The target is a recombinase domain-containing protein from Aeromonas.

Target sequence: MQRYNSTHDQFMLARAAANATYFDKLREPVEELLAFGWGYVSLASALNAKGYLTQRGKPFTRESVRTLLNNLGLSTVGAEEQECKEQ

Starting nanobody (VHH), numbered sequentially along the chain: EVQLVESGGGLVQPGGSLRLSCAASGFTFRIYWMSWVRQAPGKGLEWIGRINSNGNTDYNPSLKSLVTISRDNSKNTLYLQMNSLRAEDTATYYCAKVYYGRYYSPGNIYGLDYWGQGTTVTVSS

A model of the two together, with the target as the first chain:
Amino acid sequence: MQRYNSTHDQFMLARAAANATYFDKLREPVEELLAFGWGYVSLASALNAKGYLTQRGKPFTRESVRTLLNNLGLSTVGAEEQECKEQ
Amino acid sequence: EVQLVESGGGLVQPGGSLRLSCAASGFTFRIYWMSWVRQAPGKGLEWIGRINSNGNTDYNPSLKSLVTISRDNSKNTLYLQMNSLRAEDTATYYCAKVYYGRYYSPGNIYGLDYWGQGTTVTVSS
């Protein structure tokens, strides 16, 4: 009996059990905004402008965006790129 | 398509050190949390640790003193540094892309997406 993809399949099955409808809906728009290099405040503003809401039906804040990214396994990139002391 | 390719495995003496690499392509590496897991022969999967896109790490407490995870976002590469290796560290080591960060934890590999093919580390005197 061959288990060539069994390790990979086991990981994929574990991921499927963690699937959440709300987070799946938000993943693509969040990825697009992060790829542009946006930080927490800008991301919250963009999601709010697009009409997205938190799980509790509230507008996003810096803090709720941080929580959303943690749930998605994503982070803002280059904090130094988002923050410049002399600009 | 997502691809993860581990390398750097091999034979090492007890007490030795080894650095594994994981080359990533097919996704926006710099925004994703990444993880290392391992599987010893005949054993279950063991979570080693996680690193977010900014370099902040979290480790399996039983392995924390032995391992360091790092990344180079400009090279789309994830690293695992292992020190003071022992025979029980013999395993196939895999890198993984995190999909649901909330569900990961020490000893729990839920929330991982796509795995590499693995690189085998053998620790033997």
């Amino acid at each position: 009996m061959q288990r060539y993809n069994s390790t990979h399949d086991q990981f994929m099955l574990a991921r499927a059990a963690a699937n959440a409808t709300y987070f799946d809906k938000l993943r693509e728009p969040v990825e697009e905004l992060l790829a542009f290099g946006w930080g927490y405040v800008s991301l919250a503003s963009a999601l709010n402008a697009k009409g997205y809401l938190t799980q509790r039906g509230k507008p996003f804040t810096r803090e709720s965006v941080r929580t959303l990214l943690n749930n998605l396994g994503l982070s803002t990139v280059g904090a130094e790129e988002q923050e410049c002391k002399e600009q | 398509e997502v691809q993860l390719v581990e390398s750097g495995g091999g034979l090492v003496q007890p007490g030795g050190s080894l650095r594994l690499s994981c080359a990533a392509s097919g996704f926006t590496f710099r925004i994703y949390w990444m993880s290392w897991v391992r599987q010893a022969p005949g054993k279950g999967l063991e979570w080693i640790g996680r690193i977010n896109s900014n370099g902040n790490t979290d480790y399996n407490p039983s392995l924390k003193s032995l391992v360091t995870i790092s990344r180079d976002n400009s090279k789309n590469t994830l690293y695992l540094q292992m020190n003071s290796l022992r025979a029980e560290d013999t395993a196939t080591y895999y890198c993984a892309k995190v999909y649901y960060g909330r569900y990961y934890s020490p000893g729990n590999i839920y929330g991982l997406d796509y795995w590499g093919q693995g690189t085998t580390v053998t620790v033997s005197s």

All structures and outcomes described here were computed, and none was measured in the laboratory.

## Candidate 1: I31F, Y32W and I109F

The first candidate combined I31F and Y32W in CDR1 with I109F in CDR3, and it was a poorer predicted binder than the starting design. Originally, I31 lay against target E31, L34 and L74, Y32 hydrogen-bonded to target E31, and I109 only grazed target F11. The candidate could not be placed reliably, so its contacts were unknown. Larger rings may have crowded CDR1, but no single mutation could be blamed. The starting design remained the parent sequence.

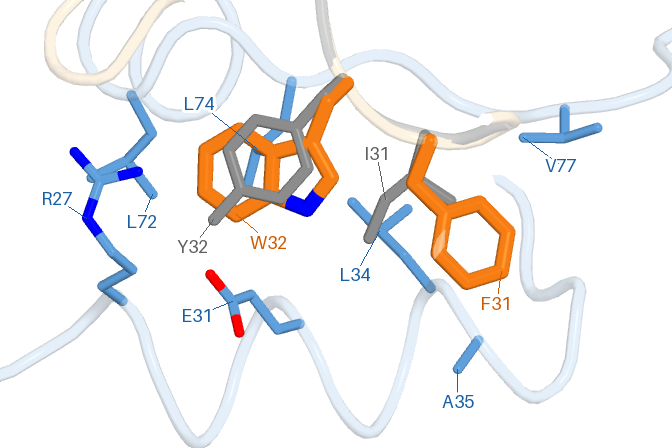
I31F and Y32W overlaid on the earlier pose, with old side chains in gray, new ones in orange, and target residues, including E31, L34 and L74, in blue. Here and below, any dashes link polar atoms that lie close in one sampled model; some don't hold up in repeat predictions, and the text doesn't count them.

## Candidate 2: Y99E, R102L and D113I

The CDR3 mutations Y99E, R102L and D113I left predicted binding about the same and were not kept. In a shifted pose, E99 gave up the tyrosine's contacts with target R15 and D24 but formed a salt bridge with target R27. L102 still touched target N71, without the arginine's hydrogen bond, while position 113 made no steady contact in either form. Gains and losses may have cancelled.

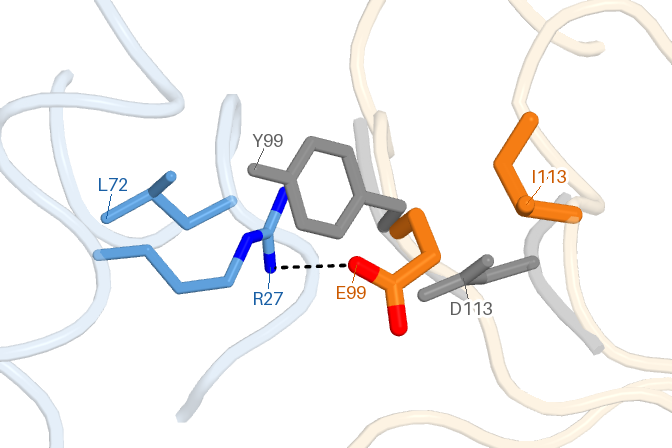
Y99E and D113I with target R27 and L72, the old binder overlaid on the new pose.

## Candidate 3: R102D

The charge reversal R102D scored above the parent sequence. Whereas arginine had hydrogen-bonded to target N71, aspartate rested against neighboring target N70 and bonded to it backbone to backbone. The binder also shifted, bringing its S53 against target S75 and letting its Y103 contact and hydrogen-bond to target N19. The benefit may have come partly from this reseating. R102D was carried forward.

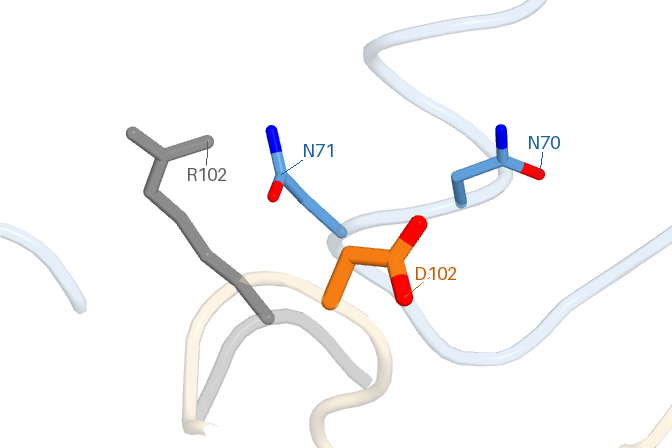
R102D with target N70 and N71, the old binder overlaid on the new pose.

## Candidate 4: N54S

With N54S in CDR2, the candidate scored level with the parent sequence. Serine, like asparagine, hydrogen-bonded to the backbone of target T76, suggesting that either small polar side chain could fill this role. N54 was retained.

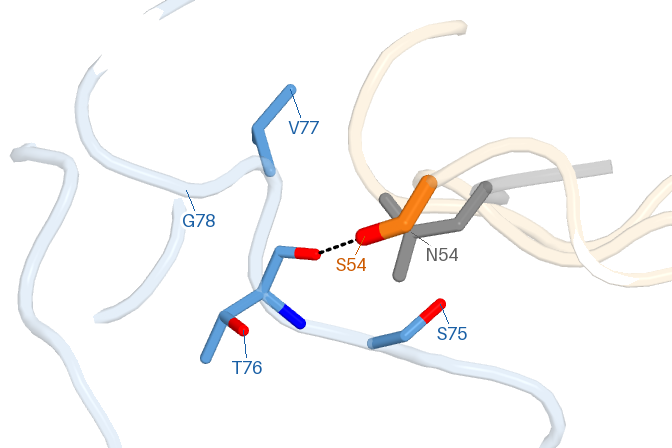
N54S with target S75, T76, V77 and G78.

## Candidate 5: Y32H, W33S and Y103Q

Combining Y32H and W33S in CDR1 with Y103Q in CDR3 made predicted binding far weaker. In the parent sequence, Y32 covered target E31 and L74, W33 lay across target N70, G73 and L74, and Y103 met target N19, F23 and N71. No dependable pose emerged for the candidate. Removing so much aromatic surface probably cost packing, although the individual effects could not be separated.

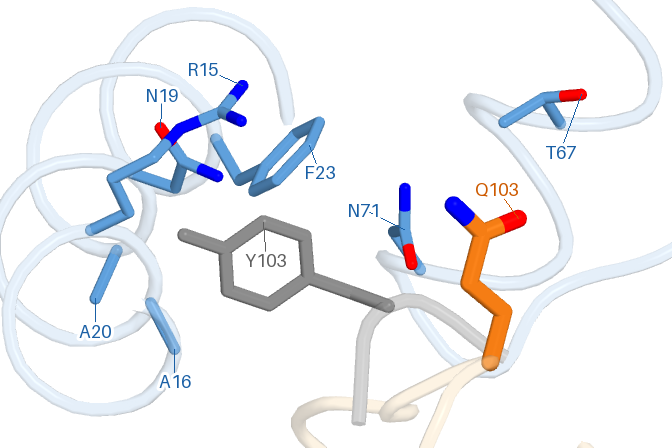
Y103Q with surrounding target residues, including N19, F23 and N71.

## Candidate 6: W33F

On its own, W33F gave a poorer predicted binder. Phenylalanine preserved the packing against target N70, G73 and L74 and the backbone bond to G73, but the hydrogen bonds to target S75 and the L74 backbone disappeared. Binder S53 exchanged packing for hydrogen bonding at target S75, which evidently did not compensate. Phenylalanine is smaller than tryptophan and has no ring NH, and either difference could have mattered.

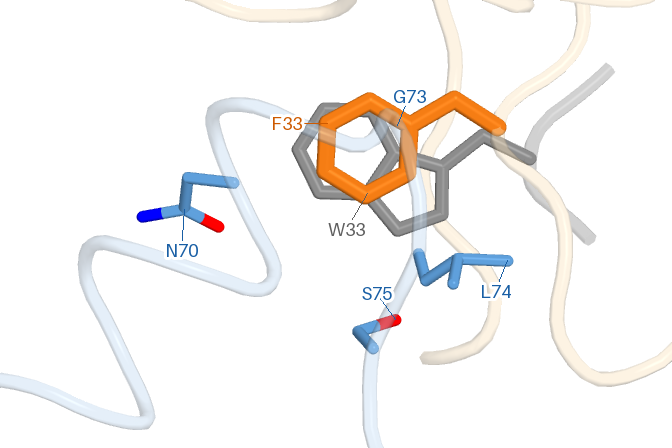
W33F with target N70, G73, L74 and S75.

## Candidate 7: I31S

The CDR1 mutation I31S scored below the parent sequence. Serine kept the backbone hydrogen bond with target S75 but lost the isoleucine's packing against target E31, L34 and L74. The pose moved, and binder N54 lost its bond to target T76. A small polar side chain appeared to be a poor match for this leucine-lined patch.

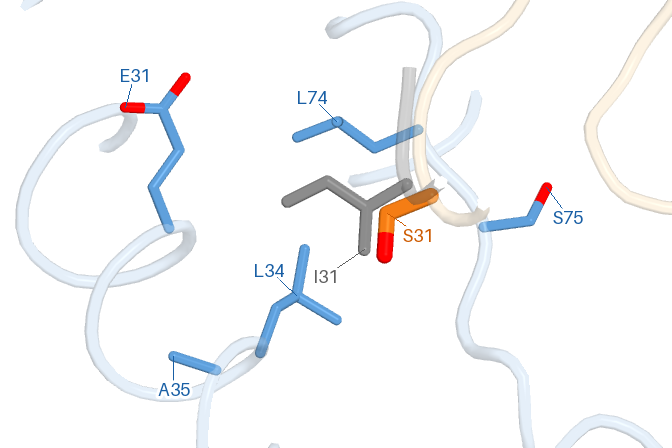
I31S with target E31, L34, A35, L74 and S75.

## Candidate 8: Y99K, I109L and Y110D

When Y99K, I109L and Y110D were made together in CDR3, predicted binding was stronger. K99 retained a hydrogen bond from its backbone to target R27, while losing the tyrosine's packing there and its bond to target D24. Positions 109 and 110 had no steady target contact in the parent sequence or the candidate. The contacts therefore did not explain the gain, and no mutation could be credited alone. All three entered the parent sequence alongside R102D.

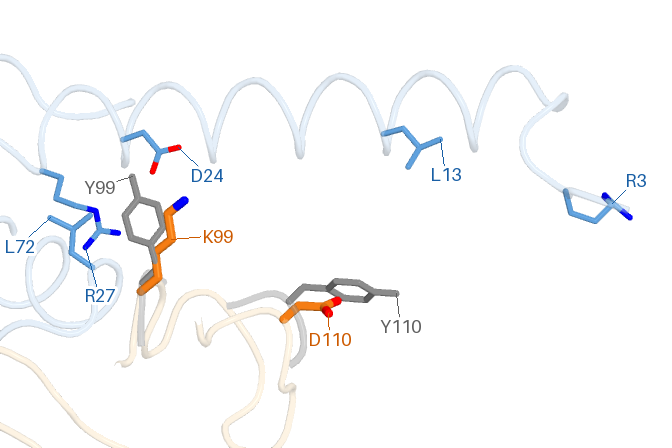
Y99K and Y110D with target R3, L13, D24, R27 and L72.

## Candidate 9: D102E

Lengthening the acidic side chain with D102E weakened predicted binding. Glutamate maintained the packing and backbone bond with target N70, although binder N54 lost a hydrogen bond to the backbone of target G78. Since the charge was unchanged, negative charge alone seemed insufficient to account for the advantage of aspartate.

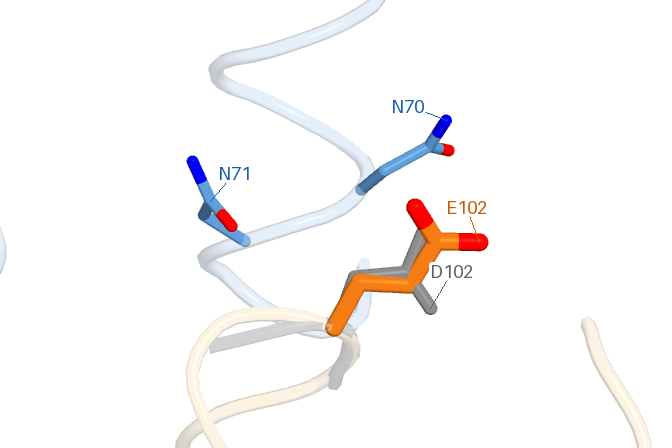
D102E with target N70 and N71.

## Candidate 10: D102S

At the same CDR3 position, D102S produced a far poorer predicted binder. Serine nevertheless touched target N70 and shared a backbone hydrogen bond with it, just as aspartate had. The contacts offered no explanation for so large a drop, and D102 stayed.

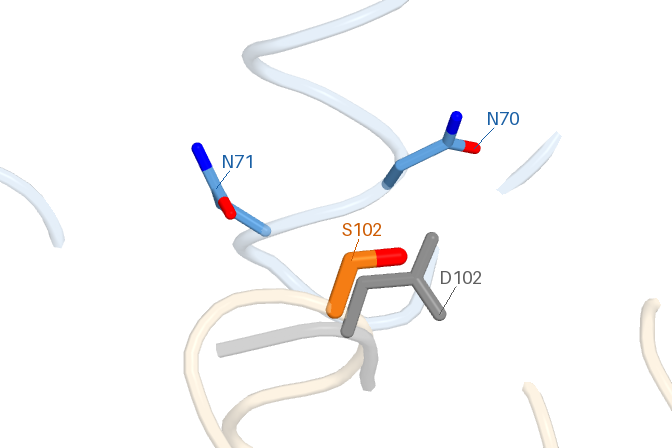
D102S with target N70 and N71.

## Candidate 11: R30G, K99D and Y103E

A candidate bearing R30G in CDR1 with K99D and Y103E in CDR3 scored far below the parent sequence. Previously, R30 had reached target A35 and V77, the K99 backbone had bonded to target R27, and Y103 had rested on target N19, F23 and N71. The new pose was too uncertain to read. Lost packing at positions 30 and 103, or a charge brought near the nonpolar target F23, might have contributed.

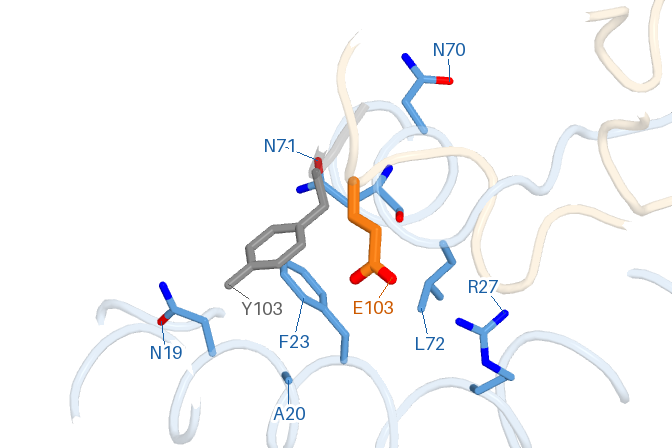
Y103E overlaid on the earlier pose, with target residues including N19, F23 and N71.

## Candidate 12: W33Y, K99Y and Y103F

Predicted binding was far weaker with W33Y, K99Y and Y103F. Y33 hydrogen-bonded to target N70 but lacked the tryptophan's bonds to target L74 and S75. Y99 recovered its bond to target D24 and its packing against R27, while F103 kept the tyrosine's contacts and added target A16. Elsewhere, binder R30 lost touch with target V77. Candidate 6 made the loss of tryptophan a plausible contributor, though it was not isolated here. New contacts did not guarantee a better prediction.

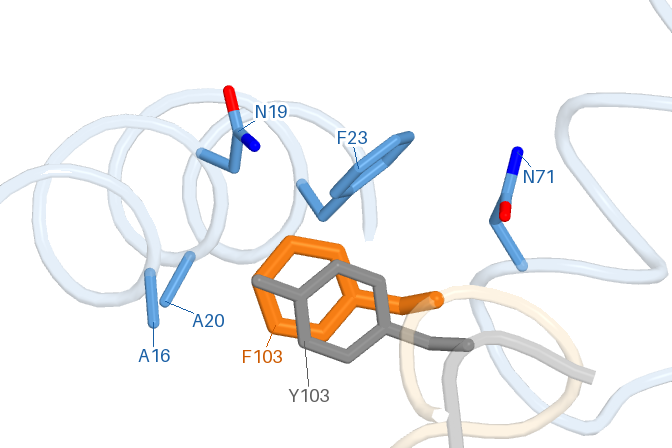
Y103F with target A16, N19, A20, F23 and N71.

## Candidate 13: R30F

The CDR1 mutation R30F made no appreciable difference to predicted binding. Arginine had hydrogen-bonded to the backbone of target A35 and leaned on target V77, whereas phenylalanine packed against these residues. Nonpolar contact may have made up for the missing bond. The parent sequence kept R30.

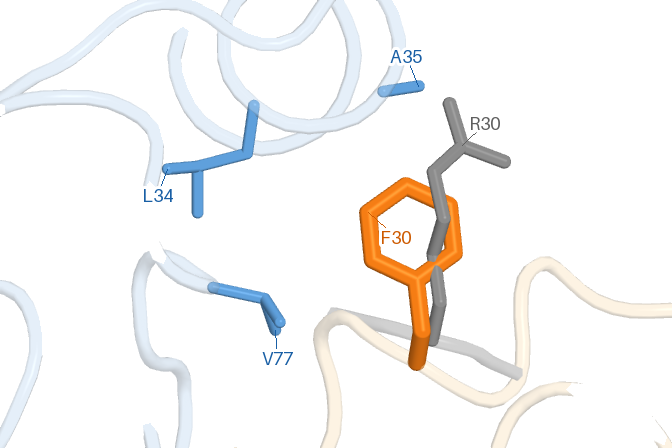
R30F with target L34, A35 and V77.

## Candidate 14: R30Y, V98I and G101L

Together, R30Y in CDR1 and V98I and G101L in CDR3 yielded a far poorer predicted binder. No trustworthy pose was obtained. In the parent sequence, R30 contacted target A35 and V77, V98 only brushed target L72 and G73, and G101 paired its backbone with that of target N71. Because position 30 had tolerated a ring, crowding in CDR3 seemed the likelier cause. Leucine might have obstructed the close approach that glycine allowed, but this was not tested alone.

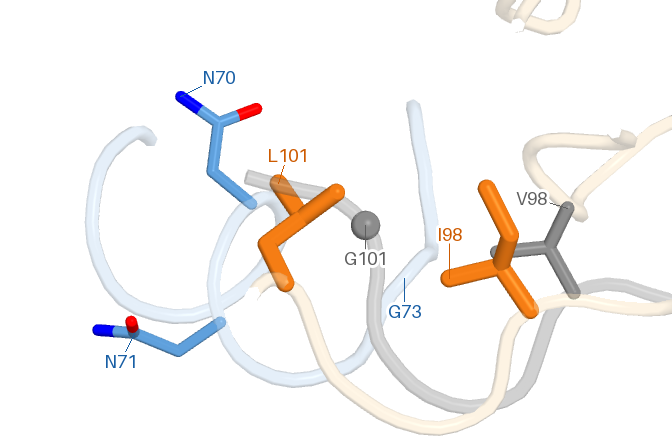
G101L and V98I with target N70, N71 and G73.

## Candidate 15: S53G

Removing a CDR2 side chain with S53G gave a better predicted binder. Serine had pressed against target S75 and hydrogen-bonded to its backbone, whereas glycine bonded to S75 through its own backbone. Binder N54 lost its bond to target G78, so that interaction was apparently dispensable. Glycine's small size and flexibility may have eased the fit against the target loop. S53G joined the parent sequence.

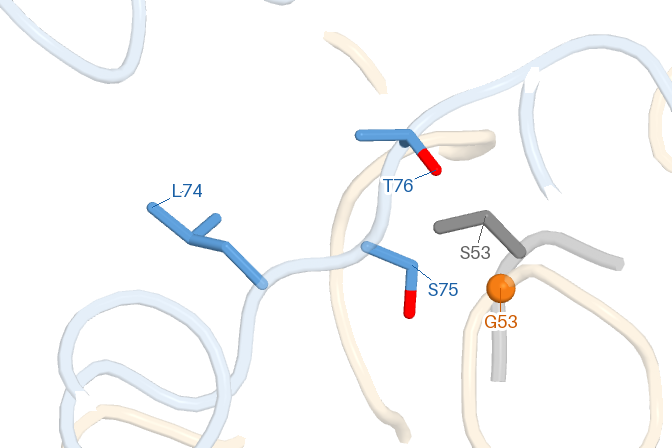
S53G with target L74, S75 and T76.

## Candidate 16: I31H, W33H and Y103H

With I31H, W33H and Y103H, the candidate scored far below the parent sequence. H33, which also offers a ring NH, reproduced the tryptophan's contacts. However, H31 no longer reached target E31 or L74, and H103 retained only packing against target N71, with binder Y104 taking over at target N19 and F23. Binder R30 and D102 also lost their hydrogen bonds to the target. The pattern suggested a poorer fit at positions 31 and 103, without clearing W33H.

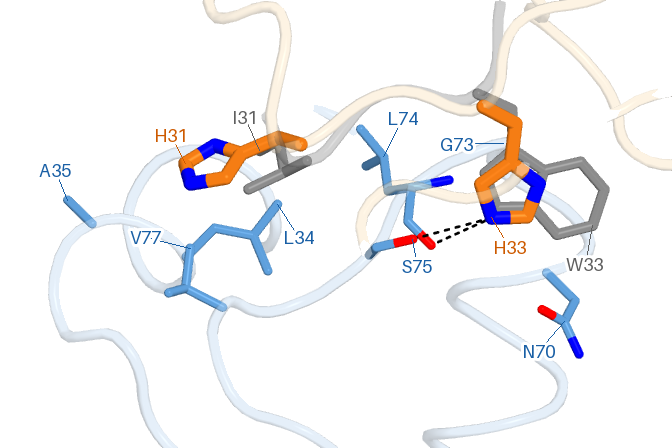
W33H and I31H with target residues including L34, N70, G73, L74 and S75.

## Candidate 17: D102G

Predicted binding was weaker after D102G. Glycine lost the backbone hydrogen bond with target N70 and scarcely met that residue, although binder Y32 gained a bond to target R27. The added flexibility may have let this part of CDR3 drift from the target helix.

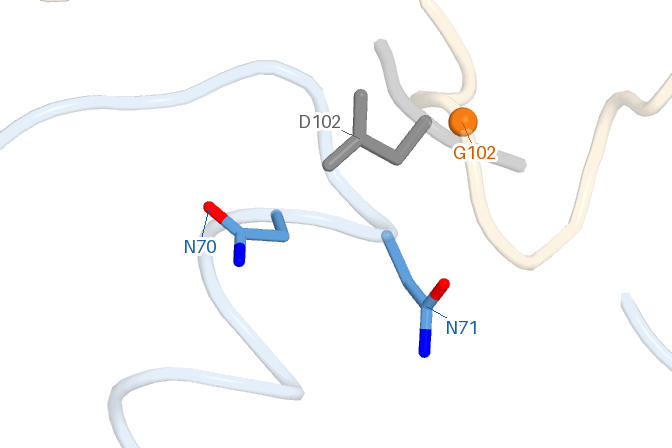
D102G with target N70 and N71.

## Candidate 18: D102R

Restoring the original arginine with D102R gave a candidate that scored below the parent sequence. This time arginine kept the aspartate's contacts with target N70. Binder Y32 gained a bond to target R27, but binder Y103 lost its backbone bond to target N71, and binder R30 parted from target V77. The result agreed with candidate 3 and suggested that position 102 could influence contacts beyond its own.

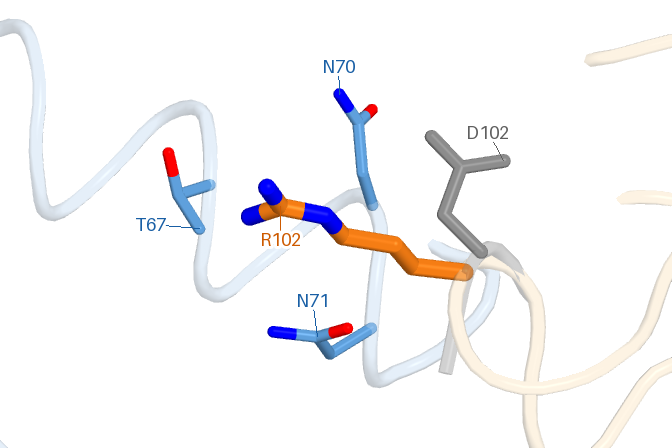
D102R with target T67, N70 and N71.

## The final design

Candidate 15 was the best overall. It carried S53G, Y99K, R102D, I109L and Y110D, had a confidently modelled interface, and was a far better predicted binder than the starting nanobody.

Final sequence: EVQLVESGGGLVQPGGSLRLSCAASGFTFRIYWMSWVRQAPGKGLEWIGRINGNGNTDYNPSLKSLVTISRDNSKNTLYLQMNSLRAEDTATYYCAKVKYGDYYSPGNLDGLDYWGQGTTVTVSS

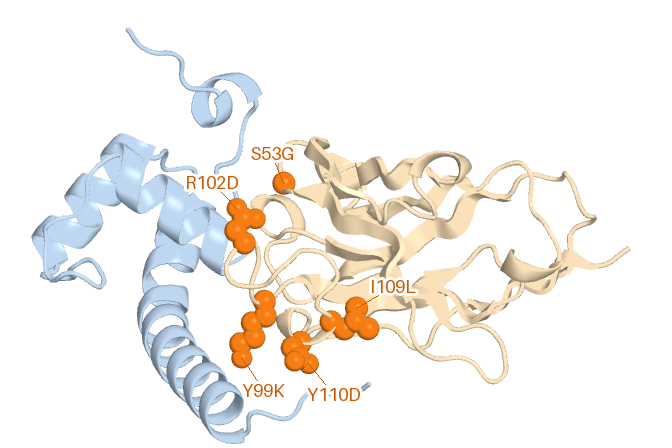
The whole final complex, with the target in pale blue, the binder in pale orange and side chains that differ from the start as orange spheres.

## What the target wants from a binder

The predictions favored a binder whose CDR1 lay along the target's G73–V77 loop and the helix bearing E31 and L34. This called for hydrophobic I31 against the target leucines and for W33, whose large ring combined packing with hydrogen bonding. Binder Y32 and Y103 supplied aromatic surface against target E31 and L74 and target N19, F23 and N71, respectively, although they were changed only alongside other residues. Binder Y100, never mutated, hydrogen-bonded to target D24.

In CDR3, the backbones of G101 and D102 engaged target N71 and N70. Aspartate was preferred at 102 over glutamate, serine, glycine and arginine, so neither acidity nor small size seemed enough alone. Binder K99, L109 and D110 were favored as a group. In CDR2, glycine was preferred to serine at 53, while position 54 accepted asparagine or serine. CDR1 position 30 likewise accepted arginine or phenylalanine.

The predictions argued against making binder position 31 small and polar, exchanging W33 for phenylalanine, replacing D102, or removing several interface aromatics at once. Less directly, they also cautioned against added bulk at positions 31, 32 and 101, where the binder already lay close to the target.